Student: The target is an endonuclease from Reichenbachiella sp. 5M10, with this sequence: MTLGYRILARNYRYKRAEIDMIVSTEDLLLFVEVKYRKSERYGHPEAFVSPNQQSLILSAAAHYLEETRWPKAIRFDVFSVNAENKITHFEDAFH

The starting minibinder is: QKEIVIDPNTPKEYVKLIIIVIYTMIADKIEDLKKAEEEEEEEEGEEKEEIEEKIKELQELAEKLKKLMDSGDKSFEKVMEIFKEFVKIIQ

Tutor: Every structure and outcome here comes from computation, with no measured affinity behind it.

Student: The first mutant is p.Leu17Tyr/p.Val87Phe. The binder's Leu17, in helix 1, rests against target Tyr5 and Phe79, and its Val87, in helix 3, meets target Asn85. What happens?

Tutor: This is a poorer predicted binder, so the starting design remains the running best. The mutant cannot be placed reliably on the target. Two larger rings may crowd the interface, but neither can be blamed individually.

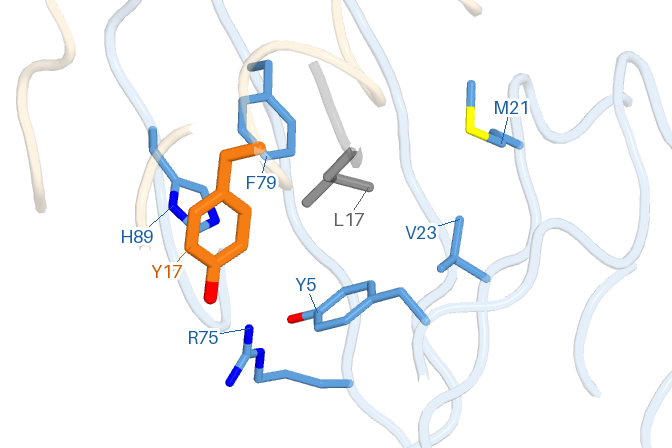
The p.Leu17Tyr site, with the old side chain gray, the new one orange, and target Tyr5, Met21, Val23, Arg75, Phe79 and His89 blue. Here and below, any dashes link polar atoms that lie close in one sampled model; the text counts only contacts that most of the models share.

Student: What about p.Tyr23Trp? In helix 1, the binder's Tyr23 only grazes target Arg10.

Tutor: It is predicted to be tolerated, with no real change, and is not kept. Tryptophan lies against target Ile7 and Arg10, and binder Glu13 reaches target Leu3. Apparently, extra contact alone need not improve a design.

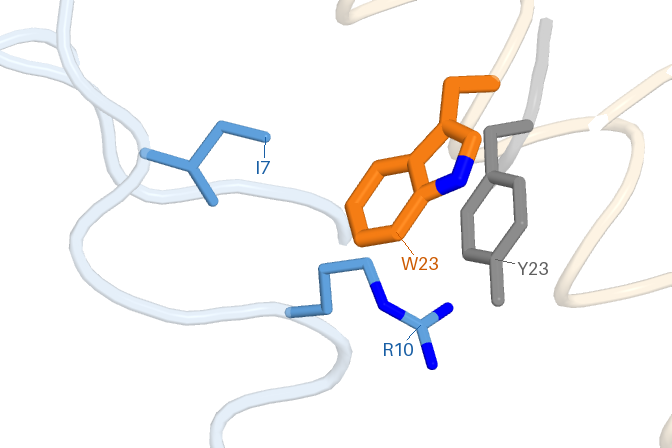
The p.Tyr23Trp site beside target Ile7 and Arg10.

Student: How does p.Val87Met fare, replacing the valine that touches target Asn85?

Tutor: It gives a better predicted binder and becomes the running best. Methionine retains target Asn85 and also reaches target Val81, although binder Tyr14 loses its hydrogen bond to target Glu91. A longer, flexible side chain probably covers nonpolar surface that valine cannot reach.

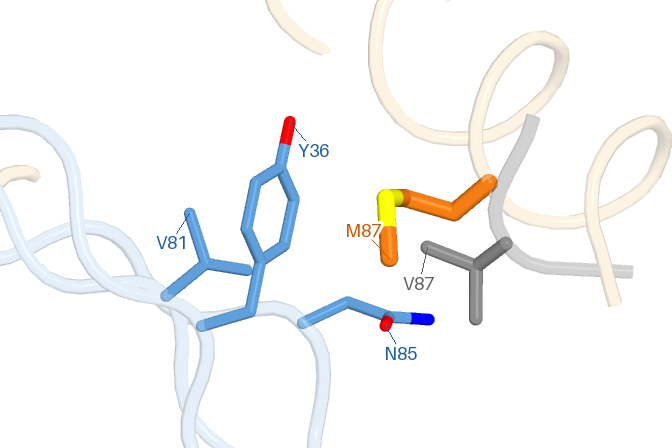
The p.Val87Met site with target Tyr36, Val81 and Asn85.

Student: With that carried forward, binder Ile20 in helix 1 contacts target Tyr5 and Ile7. What does p.Ile20Val do?

Tutor: The prediction hardly moves: valine is tolerated, and isoleucine stays. Valine sits against target Ile7 and Met21, so a smaller branched hydrocarbon seems able to serve this nonpolar patch too.

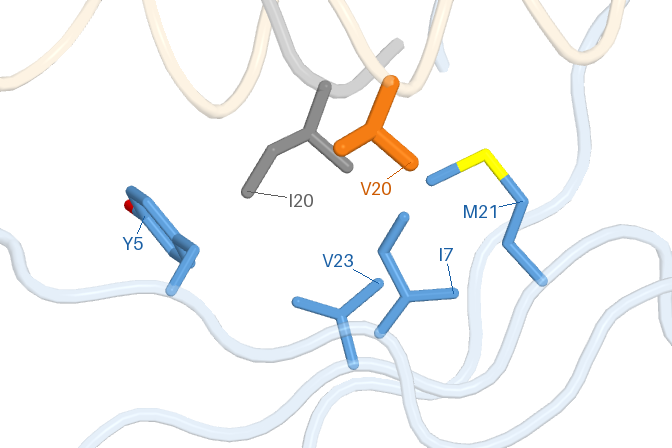
The p.Ile20Val site among target Tyr5, Ile7, Met21 and Val23.

Student: In the binder's strand, Glu3 lies against target Thr88 and Phe90. What comes of p.Glu3Ala?

Tutor: Alanine is predicted to be tolerated without benefit, leaving the running best unchanged. It touches only target Phe90, which suggests that glutamate's charge and length bring little net gain here.

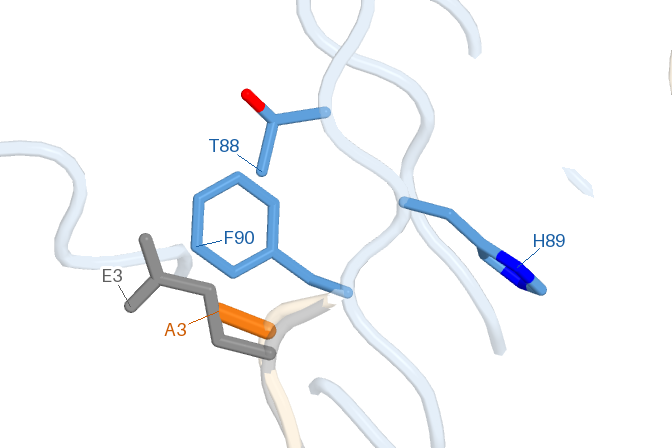
The p.Glu3Ala site with target Thr88, His89 and Phe90.

Student: And p.Glu3Ile, replacing the same glutamate beside target Thr88 and Phe90?

Tutor: That is predicted to be highly advantageous, and it joins Met87 in the running best. Isoleucine contacts target Phe90. Binder Ile4 shifts its packing from target Glu91 to His89, binder Tyr14 regains its hydrogen bond to target Glu91, and binder Ile19 meets target Leu3. Isoleucine favors strand geometry and offers an aromatic ring more nonpolar surface than alanine does, so it may steady the pairing of the binder and target strands.

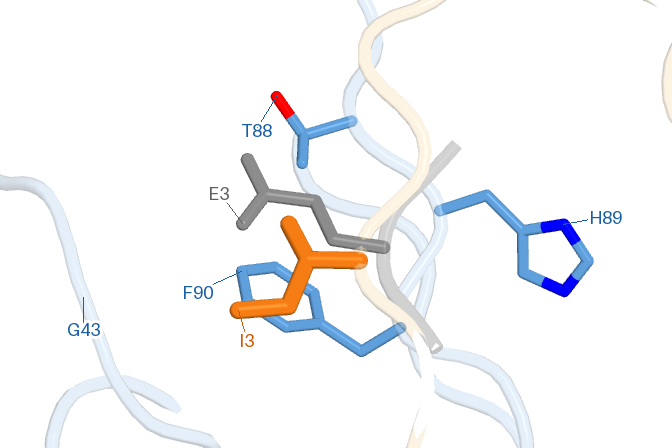
The p.Glu3Ile site with target Gly43, Thr88, His89 and Phe90.

Student: Binder Lys16, in helix 1, leans on target Leu3. What is the outcome of p.Lys16Leu?

Tutor: The mutant is a poorer predicted binder and is set aside. Leucine touches target Leu3 and Tyr5, and binder Gln91 gains a hydrogen bond to target Asn85. However, binder Ile19 and Ile20 lose target Leu3 and Thr2, respectively. Leucine may draw the target's N-terminal loop away from those neighbors.

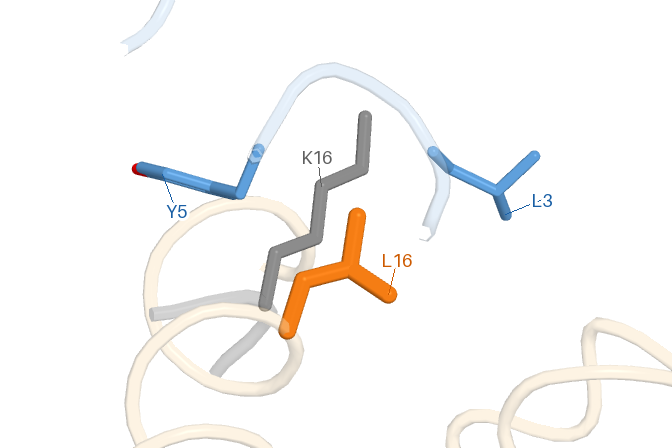
The p.Lys16Leu site beside target Leu3 and Tyr5.

Student: What about p.Lys84Asp, at a helix 3 lysine with no consistent target partner?

Tutor: The charge reversal is predicted to be tolerated but neutral, so it is not adopted. Aspartate just brushes target Asn85, and binder Met80 picks up target Ile87. The position is probably too peripheral for its charge alone to matter much.

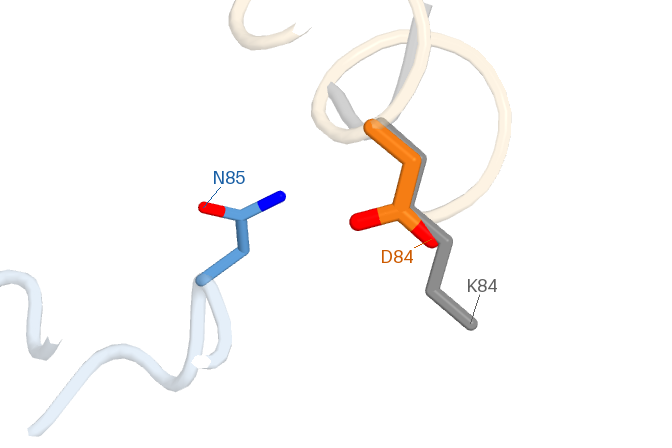
The p.Lys84Asp site near target Asn85.

Student: Also in helix 3, binder Phe86 makes faint contact with target Tyr36. How does p.Phe86Tyr turn out?

Tutor: It is predicted to be severely damaging. The tyrosine forms a hydrogen bond to target Tyr36, and binder Ile4 and Met87 gain contact with target Glu91 and Val81, respectively. But binder Tyr14 loses its hydrogen bond to target Glu91, while binder Leu17 and Ile19 part from target Leu30 and Leu3. Making room for the hydroxyl may shift the binder at the expense of helix 1.

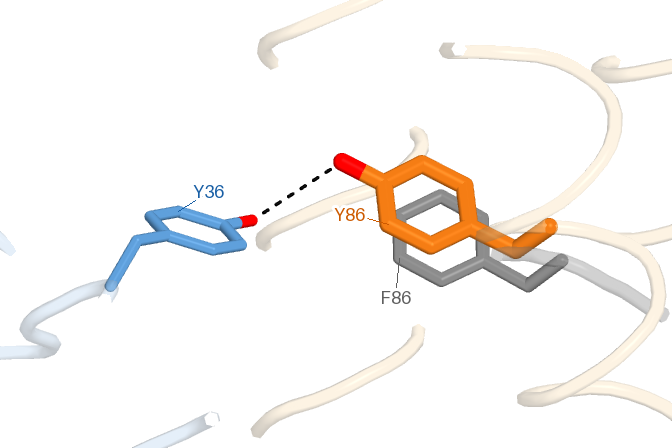
The p.Phe86Tyr site next to target Tyr36.

Student: In the running best, Ile20 touches target Thr2, Tyr5 and Ile7. What follows from p.Ile20Glu?

Tutor: A far poorer predicted binder results. Glutamate forms a salt bridge with target Arg10 but keeps only Ile7 of the old partners, and binder Lys16 loses target Leu3 amid other rearrangements. Since valine is tolerated here, the likely problem is placing a charge on a nonpolar patch, at a cost the salt bridge does not repay.

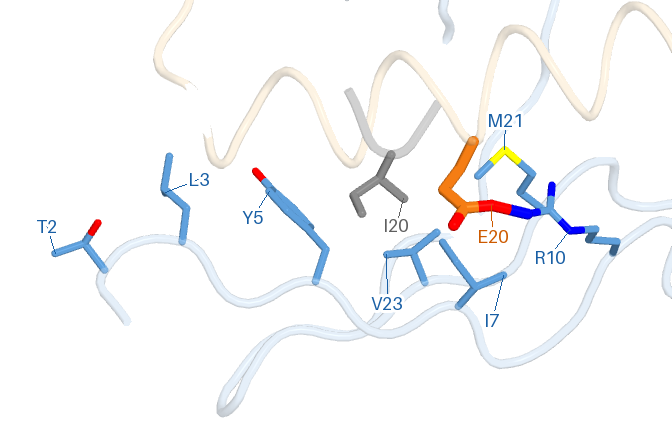
The p.Ile20Glu site with target Thr2, Leu3, Tyr5, Ile7, Arg10, Met21 and Val23.

Student: Binder Ile4 rests on target His89, and their backbones share a hydrogen bond. What does p.Ile4Thr do to this strand position?

Tutor: Threonine is predicted to be very damaging. The backbone bond survives, but the packing against target His89 goes. Despite some new contacts elsewhere, binder Ile19, Ile20 and Met69 also lose contacts with the target's N-terminal loop. Threonine is branched and suits strands too, so isoleucine's nonpolar bulk is probably what is missed.

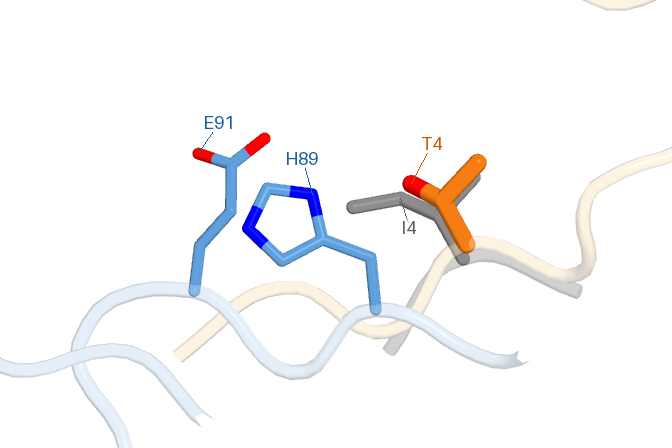
The p.Ile4Thr site beside target His89 and Glu91.

Student: How about p.Lys16Leu/p.Thr24Tyr, both in helix 1? Binder Lys16 contacts target Leu3, and binder Thr24 contacts target Arg10 and Met21.

Tutor: Together they make a poorer predicted binder, and neither is kept. Leucine again touches target Leu3 and Tyr5. Tyrosine keeps threonine's partners, adds target Asp20 and Val34, and forms hydrogen bonds to target Asn11 and Asp20. Meanwhile, binder Val21 loses target Met21, and binder Ile19 and Met69 lose target Leu3. The leucine is already unfavorable alone, so all that follows is that tyrosine's added contacts do not rescue it.

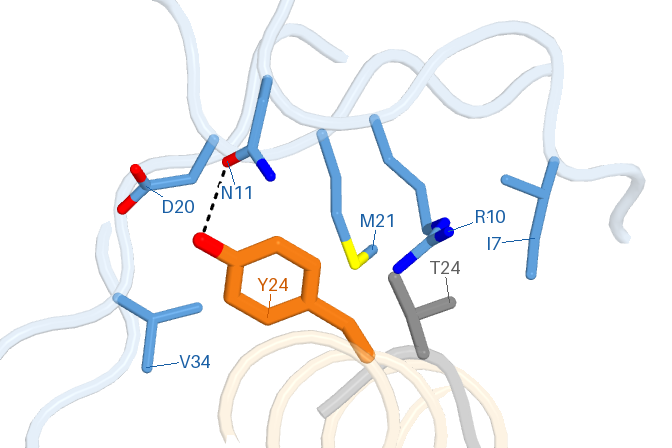
The p.Thr24Tyr site among target Ile7, Arg10, Asn11, Asp20, Met21 and Val34.

Student: What happens with p.Ile3Phe/p.Glu13Ile? Binder Ile3 sits on target Phe90, while binder Glu13, in helix 1, has no lasting contact.

Tutor: This pair is predicted to be strongly damaging. Phenylalanine meets target Thr88 and Phe90, and the new isoleucine skims target Tyr5. Binder Gln1, Ile4 and Ile20 lose their packing against target Pro45, His89 and Thr2, respectively. The ring might disturb the strand pairing, but the two mutations cannot be disentangled.

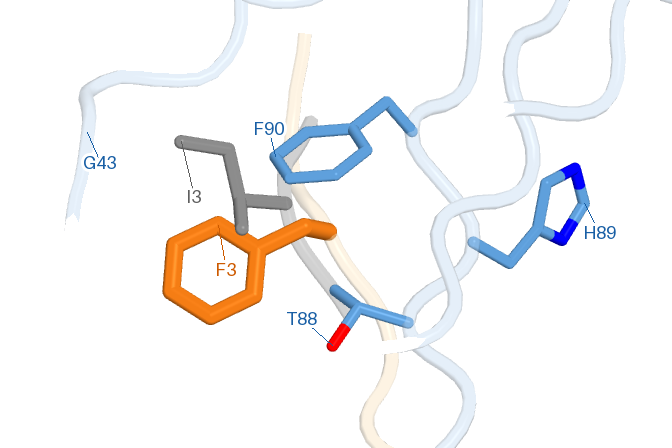
The p.Ile3Phe site with target Gly43, Thr88, His89 and Phe90.

Student: And p.Leu17Glu/p.Met69Trp? Binder Leu17 lies among target Tyr5, Leu30 and Phe79, and binder Met69, in helix 2, touches target Thr2 and Leu3.

Tutor: The mutant is a much poorer predicted binder, with no dependable arrangement from which to read contacts. Burying a charge among nonpolar side chains is a plausible cause, though the bulky tryptophan could also contribute.

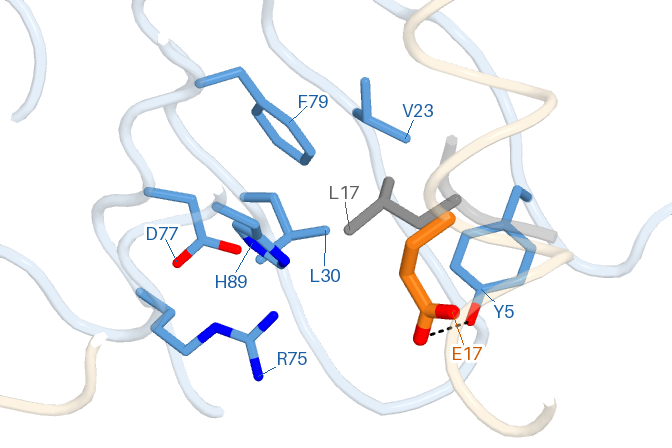
The p.Leu17Glu site with target Tyr5, Val23, Leu30, Arg75, Asp77, Phe79 and His89.

Student: What of p.Leu17Ile, at that same leucine against target Tyr5, Leu30 and Phe79?

Tutor: Even this is predicted to be severely damaging, and again the complex is too uncertain to describe. Isoleucine matches leucine in size and nonpolar character but branches nearer the backbone. That may spoil the fit, and it also suits a helix less well.

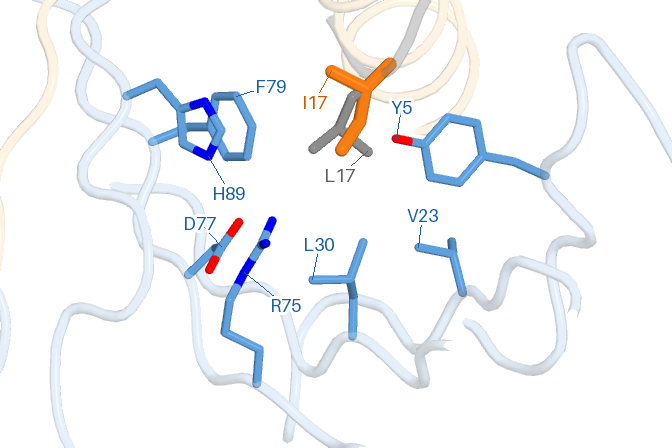
The p.Leu17Ile mutant laid onto the earlier design's pose, with target Tyr5, Val23, Leu30, Arg75, Asp77, Phe79 and His89.

Student: How does p.Ile18Val/p.Lys84Asp fare? Binder Ile18, in helix 1, lightly touches target Phe79 and Ile87, and binder Lys84 has no regular partner.

Tutor: The combination is predicted to be advantageous, and both mutations enter the running best. Valine makes the same faint contacts as isoleucine, and aspartate grazes target Asn85, so the contacts do not explain the gain. Because p.Lys84Asp alone is neutral, the benefit presumably comes from the valine or from the two together.

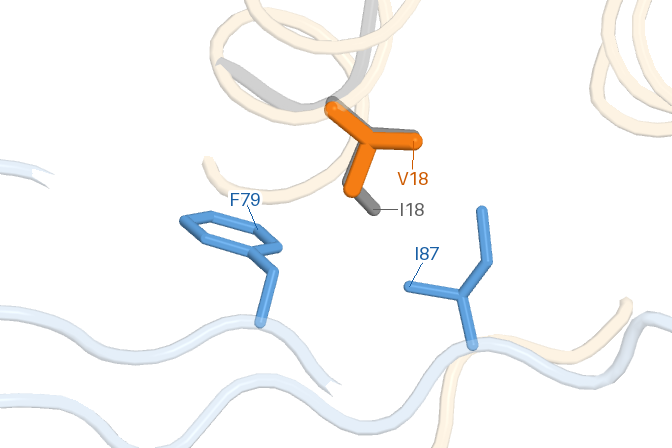
The p.Ile18Val site near target Phe79 and Ile87.

Student: On that background, binder Lys16 still rests on target Leu3. What does p.Lys16Phe give?

Tutor: It gives a far poorer predicted binder, so lysine stays. Phenylalanine contacts target Leu3 and Tyr5, but binder Ile19 loses target Leu3, and binder Ile20 and Met69 lose target Thr2. As with leucine, a nonpolar replacement seems to gain local contact while unsettling the loop's other partners.

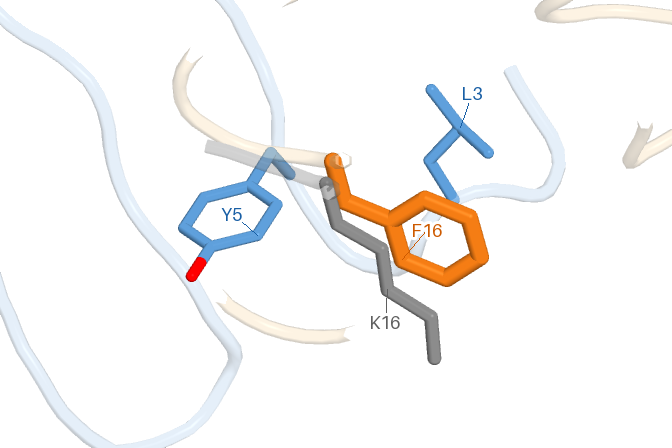
The p.Lys16Phe site beside target Leu3 and Tyr5.

Student: What about p.Ile3Glu, which puts the original glutamate where isoleucine meets target Phe90?

Tutor: The reversal is predicted to be highly damaging and is not kept. Glutamate touches target Thr88 and Phe90, and binder Ile4 moves its packing from target His89 back to Glu91. Among other shifts, binder Ile19 and Ile20 lose target Leu3 and Thr2. This supports the idea that isoleucine helps seat the binder well beyond its own contact.

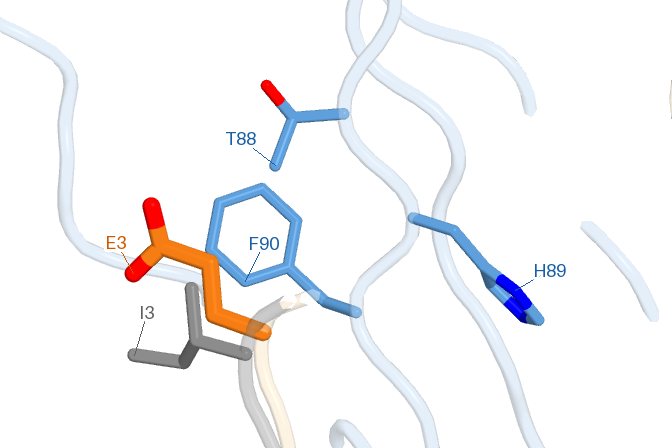
The p.Ile3Glu site with target Thr88, His89 and Phe90.

Student: Which design is best overall?

Tutor: It is p.Glu3Ile/p.Ile18Val/p.Lys84Asp/p.Val87Met, a far better predicted binder than the start, with a confidently modelled interface. Its sequence is: QKIIVIDPNTPKEYVKLVIIVIYTMIADKIEDLKKAEEEEEEEEGEEKEEIEEKIKELQELAEKLKKLMDSGDKSFEKVMEIFDEFMKIIQ

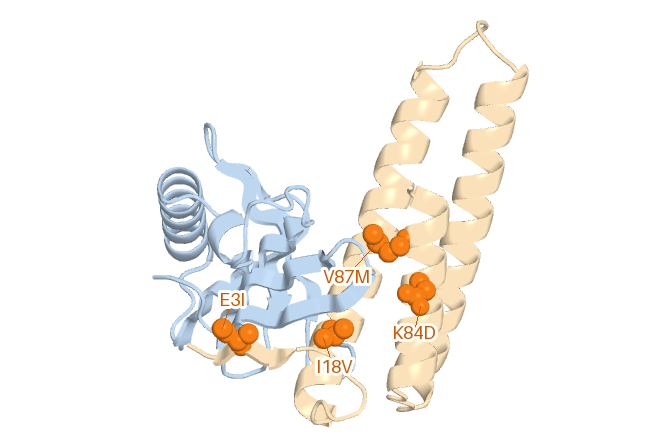
The whole final complex, with the target pale blue, the binder pale orange and the side chains that differ from the start as orange spheres.

Student: So what does this target want from a binder?

Tutor: The predictions favor backbone pairing between binder residues 2, 4 and 6 and target Glu91, His89 and Ile87, supported by isoleucines at binder positions 3 and 4 against target Phe90 and His89.

In helix 1, they favor leucine at 17 against target Tyr5, Leu30 and Phe79, isoleucine or valine at 20 by target Ile7, and lysine at 16 beside target Leu3. Binder Val21, Ile22 and Met25 extend the nonpolar face, while binder Asp28 and Glu31 form salt bridges with target Arg10, though no mutant tests these positions. In helix 3, flexible methionine at 87 suits target Tyr36, Val81 and Asn85. Binder Val18 and Asp84 are favored as a pair, for unclear reasons.

On the binder, the predictions argue against glutamate at 3 or 20, threonine at 4, leucine or phenylalanine at 16, tyrosine at 86, and even a change to isoleucine at 17. They favor keeping the strand pairing and nonpolar packing intact over gaining a hydrogen bond or salt bridge at their expense.